The starting design is a 116-residue nanobody directed at an AsnC/Lrp ligand binding domain-containing transcription regulator from candidate division MSBL1.

Target sequence: MAEALILINVEVGTMEKVFERIKKMEQVQRSAMITGPYDIMALAQGRDIEEISQTLMKKIRKIGGVKETTTCVEIE

Starting nanobody: QLQLVESGGGLVQAGGSLRLSCTASGSADFLGWFRQGPGKEREFVAVIDTSNGRTYYVDSVKGRFTISRDNAKNTLYLQMNSLKSEDTAVYYCAAFVESGYFDIYWGKGTRVTVSS

Here is the predicted structure of the unmutated complex.
């Protein structure tokens, strides 16, 4: 299992719509809307880093309203 | 209100090291570092989850930077090794505090300049 922190920016007016989609993804263990240079923070788990970076992130980027994503990998 | 005070910035040669410190006046759900380079937007560097000690890094600093915390002093550290010119930025301490949304509290920043 690999874990990552994902930071997401969204288009104006799409915050709650995007957040609800992120919250329902099976790989997302925790998520929150934030007030900062990023809009949404998600803690995700996957089989490996490739699943997170290739599969999960592609799904997230396809959500209407998502502008940018930044993936931050856990280091133990 | 939550106060964050950074220190430790300065001028350093490429390949060198610096240790940044941030003293927090209260508790937070995550404590971390962001940076803003010349002409760039503020970007994530590293964060520690205060509930379980897990740490997360942006790829560009992985293996070179280490985030840590001294709970007794309520102090957050960023050990920066093998510094590169692209690490030149104002580094900001950040605290994430949940109150429905995660509110982010910011320090004033400390400048790091890496010369070739």
């Amino acid at each position: 299992m690999a874990e990552a922190l994902i930071l997401i920016n969204v288009e104006v007016g799409t915050m709650e719509k995007v957040f609800e989609r992120i919250k329902k993804m099976e790989q997302v263990q925790r998520s929150a809307m934030i007030t900062g240079p990023y809009d949404i923070m998600a803690l995700a788990q996957g089989r490996d880093i490739e699943e997170i970076s290739q599969t999960l992130m592609k799904k997230i980027r396809k959500i209407g309203g998502v502008k940018e994503t930044t993936t931050c990998v856990e280091i133990e | 209100q939550l106060q964050l005070v950074e220190s430790g910035g300065g001028l350093v040669q490429a390949g060198g090291s610096l240790r940044l410190s941030c003293t927090a006046s209260g508790s937070a759900d995550f404590l971390g570092w962001f940076r803003q380079g010349p002409g760039k937007e503020r970007e994530f560097v590293a964060v520690i989850d205060t509930s379980n000690g897990r740490t997360y890094y942006v790829d560009s600093v992985k293996g070179r930077f280490t985030i840590s915390r001294d709970n007794a002093k309520n102090t957050l550290y960023l050990q920066m090794n093998s510094l590169k010119s692209e690490d030149t930025a104002v580094y900001y301490c950040a605290a994430f505090v949940e109150s429905g949304y995660f509110d982010i509290y910011w320090g004033k920043g400390t400048r790091v300049t890496v010369s070739s």

All structures and binding outcomes here come from computation, not measurement. Numbering runs sequentially along each chain, without an antibody scheme.

The nanobody lies across the target's strands and an adjoining loop. Its F30, F44, Y56 and F96 cover hydrophobic target residues, including L5, L7, M41 and L43, while its D49 and R54 form salt bridges. Each design is compared with the baseline, the best design so far, and swap positions always belong to the binder.

What happens with R to W at position 54 and F to V at position 102? R54 forms salt bridges with target E3 and E74; F102 rests against target A32, I34 and M41.

Result: The design ranks lower and has no reliable pose. Lost charge pairing, reduced packing or both could be responsible.

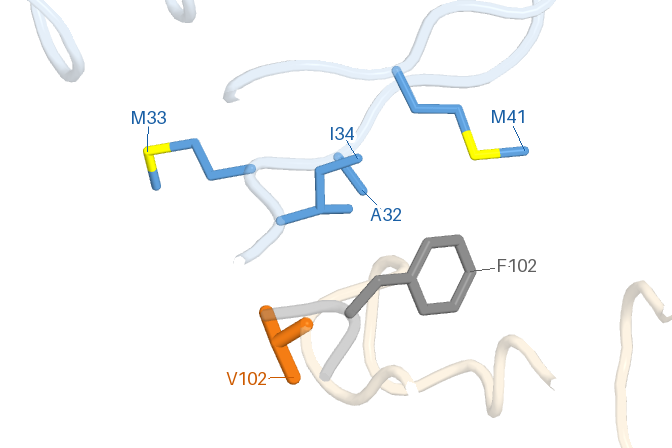
F to V at position 102, with the old side chain gray, the new one orange, and target A32, M33, I34 and M41 blue. The close-ups each come from a single predicted structure, whose polar contacts are dashed; the description keeps to bonds found in a majority of the models.

How about R to A at position 54, that same salt-bridging residue, with Y to E at position 56? Y56 lies on target A4, L5, L43 and E74.

Result: Predicted affinity is lower, and the binder's placement is uncertain. Glutamate probably suits neither the hydrophobic patch nor its acidic neighbours.

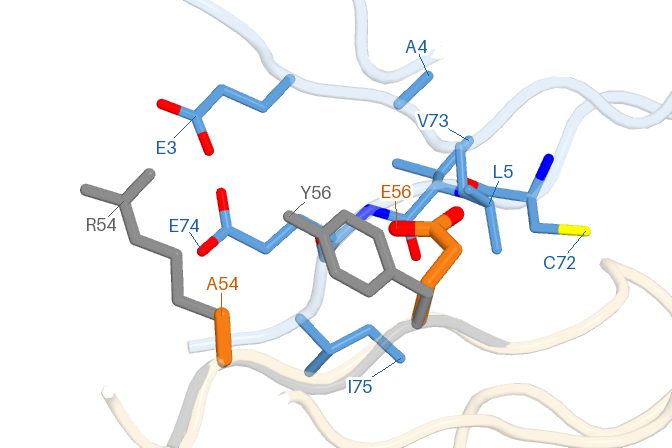
Y to E at position 56 and R to A at position 54, overlaid on the earlier pose near target E3, L5 and E74.

What follows from F to A at position 30 and Y to L at position 101? F30 touches target M41 and L43, and Y101 touches target M33 and T35.

Result: The pair is predicted to diminish binding. No dependable pose emerges, but alanine may be too short to cover those hydrophobic side chains.

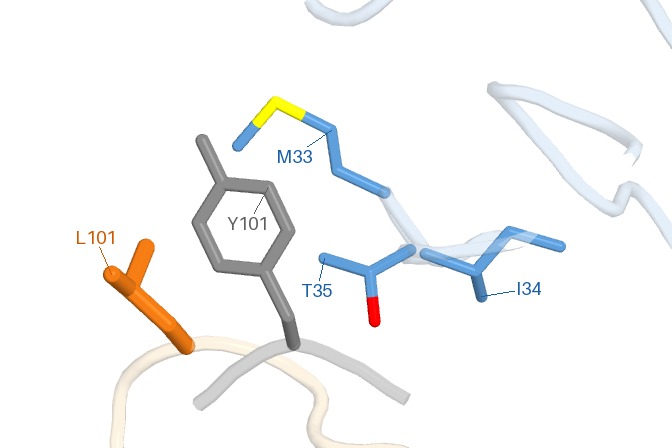
Y to L at position 101, beside target M33, I34 and T35.

What does G to Y at position 100 do? The glycine has no consistent contact with the target.

Result: Predicted affinity is about the same. The tyrosine finds no lasting partner either, which may explain why.

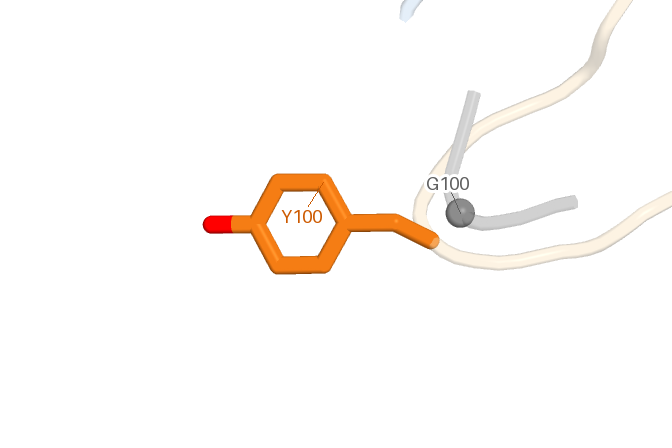
G to Y at position 100, with no target residue close enough to draw.

And R to Y at position 54 with Y to I at position 101? The old residues meet target E3 and E74, and target M33 and T35, respectively.

Result: The design ranks about level, so the baseline stays. Y54 still touches both glutamates, I101 keeps target M33, and binder Y56 gains target C72. The salt bridges seem dispensable in this combination.

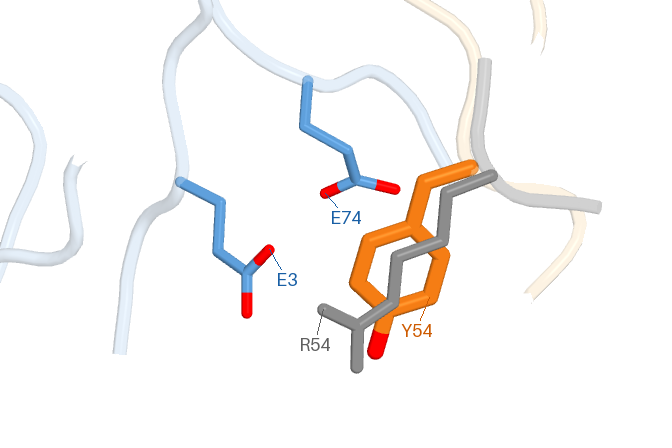
R to Y at position 54, beside target E3 and E74.

Where do F to D at position 30 and D to G at position 103 lead? F30 covers target M41 and L43; D103 hydrogen-bonds to target T35.

Result: This is expected to be a weaker binder, with no settled pose. Putting charge against hydrophobic residues and removing a hydrogen-bonding side chain are both plausible costs.

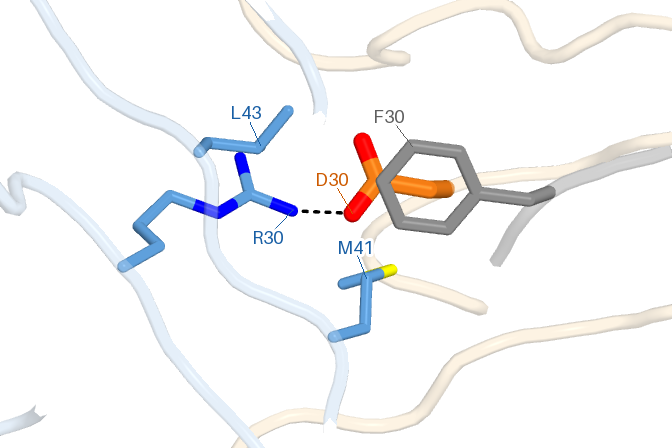
F to D at position 30, near target R30, M41 and L43.

What of V to M at position 47 with F to Y at position 102? V47 grazes target L5. F102 sits on target A32, I34 and M41, making backbone hydrogen bonds to M33 and T35.

Result: The ranking hardly moves, and neither swap is kept. M47 reaches target L5 more fully, while Y102 gains a hydrogen bond to target R30 and loses the one to T35. Gains and losses may cancel.

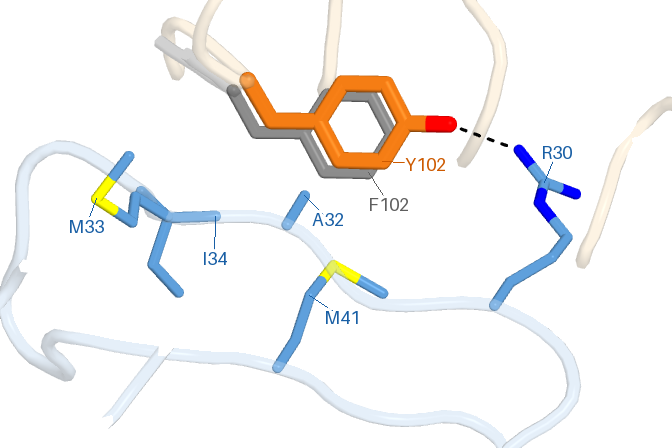
F to Y at position 102, among target R30, A32, M33, I34 and M41.

What if F to Y at position 102 comes instead with Y to T at position 56, replacing the ring over target A4, L5, L43 and E74?

Result: The swaps are expected to reduce affinity, and the pose is unresolved. Since Y102 is tolerated in the previous design, suspicion falls on the small threonine.

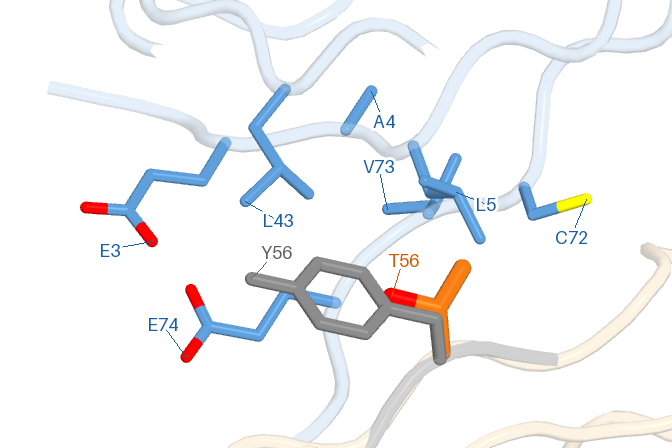
Y to T at position 56, overlaid on the earlier pose near target A4, L5 and L43.

How does G to Y at position 100 fare alongside I to D at position 104? G100 has no steady partner, and I104 only brushes target T35, G36 and P37.

Result: The design ranks higher and becomes the baseline. D104 hydrogen-bonds to target T35 and the backbone of T35 and G36. Y100 meets target F19, E20 and M33, hydrogen-bonding to E20, while binder Y101 and F102 give up some contacts. Because Y100 alone changes little, the aspartate seems to matter, perhaps by anchoring the binder's loop where tyrosine can reach the target's helix.

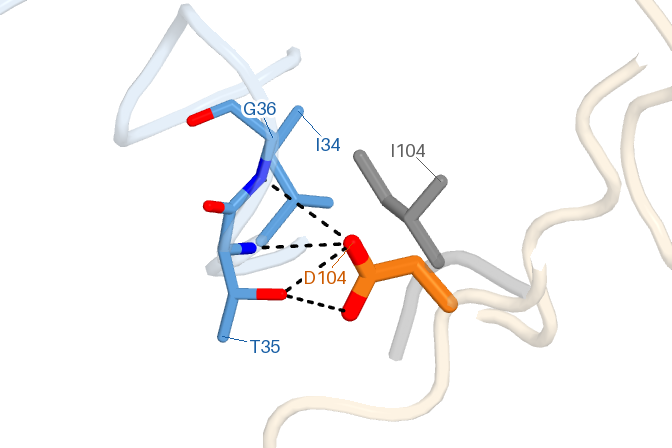
I to D at position 104 near target I34, T35 and G36, with the old binder overlaid on the new pose.

What comes of Y to P at position 56 and F to L at position 96? Y56 covers the patch around target L5; F96 contacts target I34 and M41.

Result: Predicted affinity is far lower, with no trustworthy pose. Both aromatic rings are gone, and proline may also distort the binder's backbone.

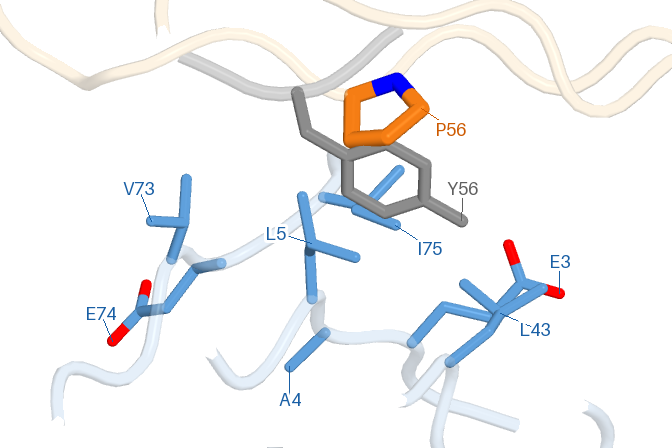
Y to P at position 56, near target A4, L5, L43 and E74.

What about E to M at position 98 with Y to E at position 101? E98 forms a salt bridge with target R30 and hydrogen-bonds to the backbone of target S31. Y101 now only skims target M33.

Result: The pair is predicted to boost binding greatly, and both swaps enter the baseline. M98 lies along target R30, S31, A32 and M41, while E101 stays marginal. Several polar contacts disappear, including binder D29's salt bridge to target R30. Broader nonpolar packing may outweigh them, though neither swap is tested alone.

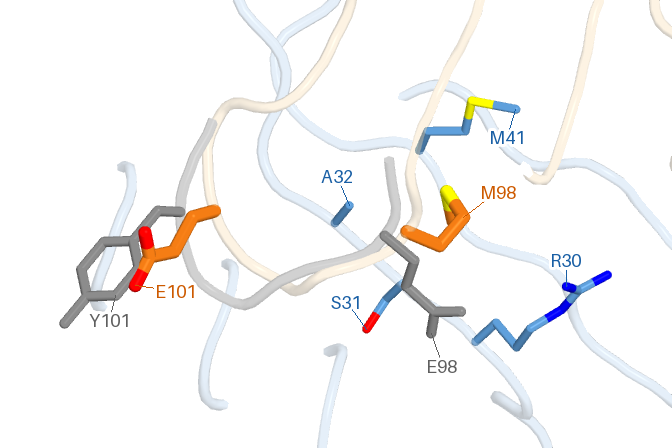
E to M at position 98 and Y to E at position 101, with target R30, S31, A32 and M41.

How does this baseline take Y to E at position 56 and S to R at position 99? Y56 now hydrogen-bonds to target E3 besides covering its patch; S99 scarcely reaches target A32.

Result: The design ranks far lower and cannot be placed with confidence. Glutamate near target E3 and E74 is again a likely cost, although the arginine may contribute.

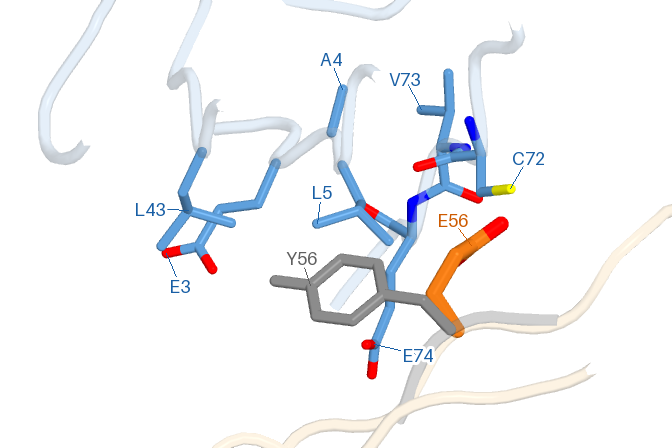
Y to E at position 56, overlaid on the earlier pose near target E3, L5 and E74.

What would you expect from Y to F at position 56 and F to I at position 102? Y56 has that bond to target E3, and F102 touches target M15, M33, I34 and T35.

Result: A weaker binder is expected. F56 keeps most of its packing but loses target C72 and the hydrogen bond, while I102 retains only target M33 and I34. Either loss could account for it.

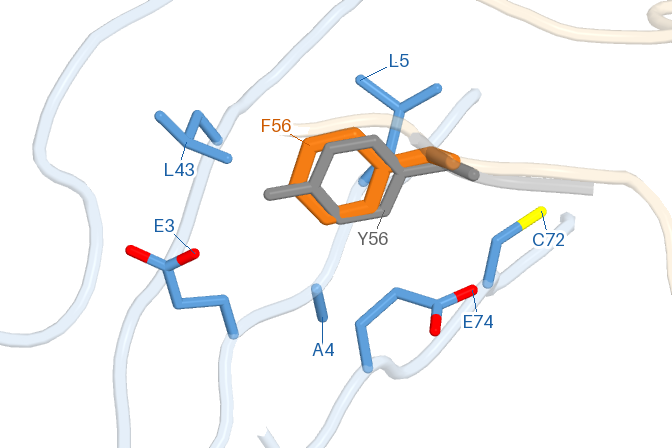
Y to F at position 56, among target E3, L5, L43 and C72.

And F to W at both positions 30 and 102? Binder F30 now contacts target R30 and M41, while F102 spans target M15 and M33 through T35.

Result: These swaps are expected to reduce affinity sharply. W30 adds target L43, but W102 moves to target S31 and A32, and binder M98 loses target R30 and S31. The larger rings may crowd this area.

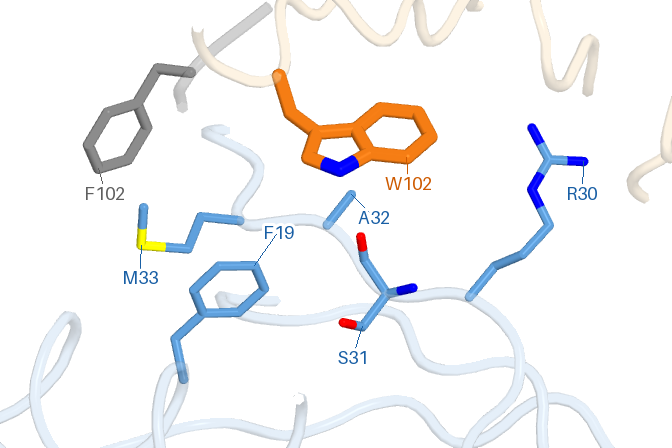
F to W at position 102 near target S31, A32 and M33, with the old binder overlaid on the new pose.

What happens with Y to Q at position 56 and Y to R at position 100? Y56 occupies the patch around target L5. Y100 leans on target F19 and K23 and pairs its backbone with target M33.

Result: Predicted affinity is much lower. The pose shifts, taking Q56 to target V73, E74 and E76 and leaving R100 just grazing target R30. Losing both rings probably unseats the binder.

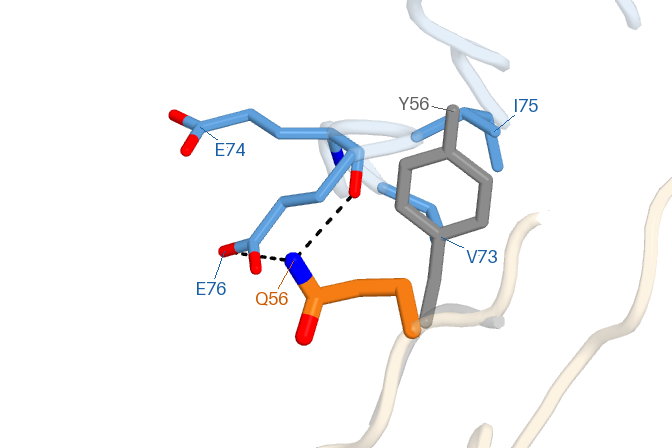
Y to Q at position 56 near target V73, E74 and E76, with the old binder overlaid on the new pose.

How about F to L at position 96 with M to A at position 98? F96 touches target I34 and M41; M98 touches target R30 through A32, and M41.

Result: This design ranks far lower, without a reliable pose. Shrinking both side chains may leave target M41 poorly covered.

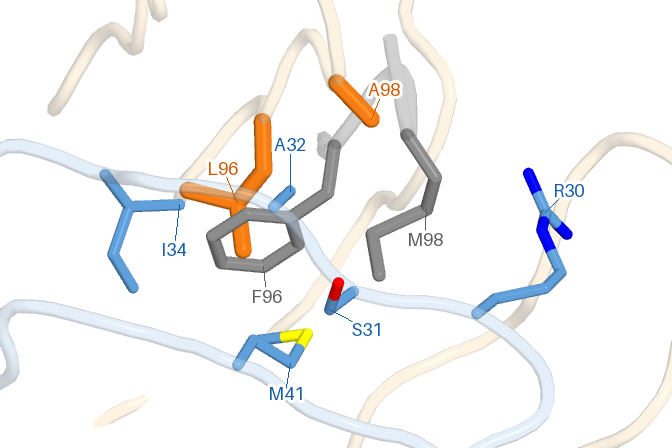
M to A at position 98 and F to L at position 96, near target R30, I34 and M41.

What does T to Y at position 55 do? The threonine makes only glancing contact with target E74.

Result: The swap is predicted to diminish binding. Y55 gains a backbone hydrogen bond with target I75, but binder M98 loses target M41. A gain at the edge may come at the expense of more useful packing.

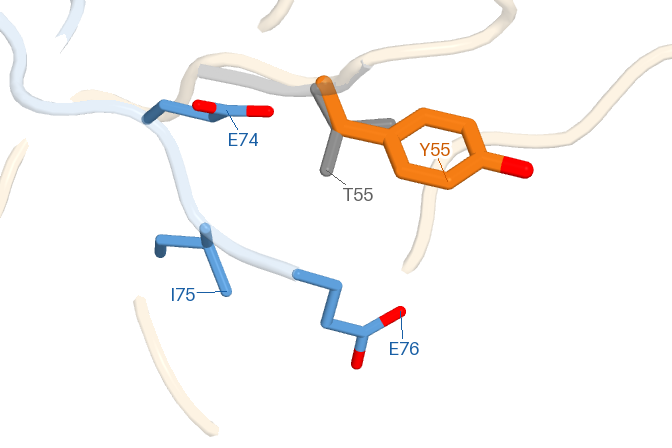
T to Y at position 55, beside target E74, I75 and E76.

And F to L at position 30, where the ring rests on target R30 and M41?

Result: This swap is expected to enhance affinity greatly, and it joins the baseline. L30 contacts target M41 and L43, while binder R54 loses its packing on target E74. The gain belongs to this swap alone, probably because a compact, branched side chain fits the hydrophobic surface better than a ring.

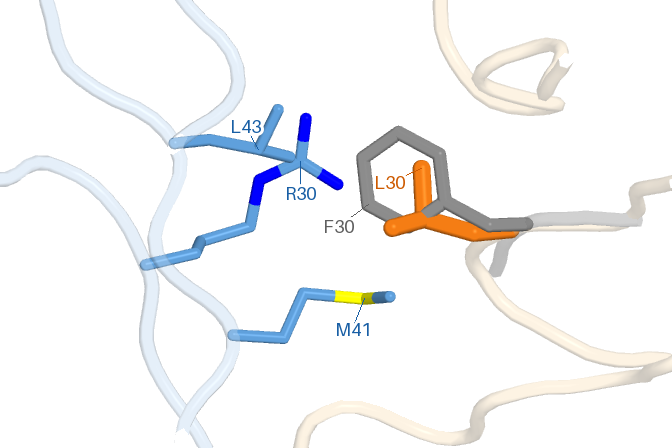
F to L at position 30, near target R30, M41 and L43.

What follows from Y to V at position 100 and D to H at position 104? Y100 engages target F19, K23 and M33; D104 touches target I34 and hydrogen-bonds to T35.

Result: A much weaker binder is expected. H104 preserves the aspartate's contacts, but V100 has no steady partner, and binder L30 and F102 lose some packing. That suggests the missing tyrosine is the cause, without isolating it.

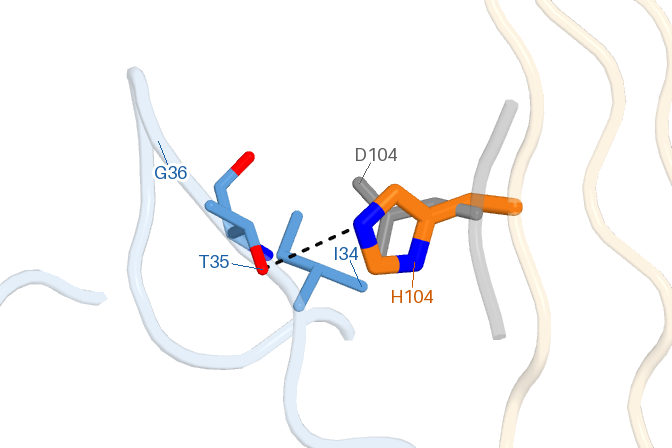
D to H at position 104, beside target I34, T35 and G36.

The best design overall carries F to L at position 30, E to M at position 98, G to Y at position 100, Y to E at position 101 and I to D at position 104. It ranks far higher than the start, with a confidently predicted interface.

Final nanobody: QLQLVESGGGLVQAGGSLRLSCTASGSADLLGWFRQGPGKEREFVAVIDTSNGRTYYVDSVKGRFTISRDNAKNTLYLQMNSLKSEDTAVYYCAAFVMSYEFDDYWGKGTRVTVSS

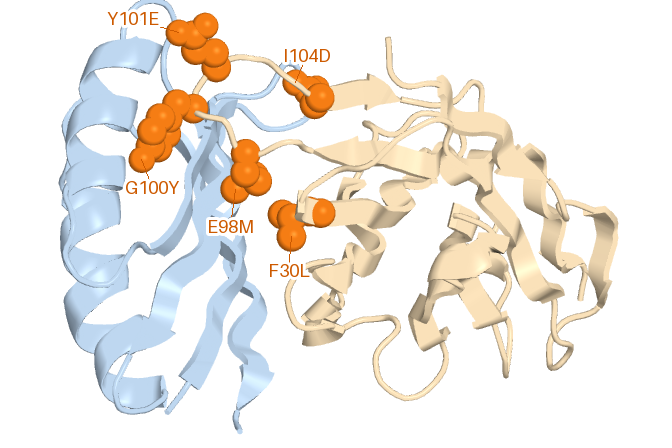
The whole final complex, with the target pale blue, the binder pale orange and the changed side chains as orange spheres.

So what does this target want? The predictions favor well-fitted hydrophobic side chains around its M41: leucine at binder position 30, phenylalanine at 96 and methionine at 98. They favor tyrosine at 56 over target L5 and L43, tyrosine at 100 against target F19 and K23, phenylalanine at 102 along target M33 through T35, and a hydrogen-bonding aspartate at 104 beside target T35. Binder F34, F44, D49 and W106 also make contacts but are untested, while positions 54 and 101 appear to allow some variation.

The predictions argue against designs that replace binder Y56, remove the ring at 100, shrink 96 and 98, or put tiny, charged or very bulky residues at 30. These warnings come from paired swaps, so each is less certain than the preference for leucine at 30.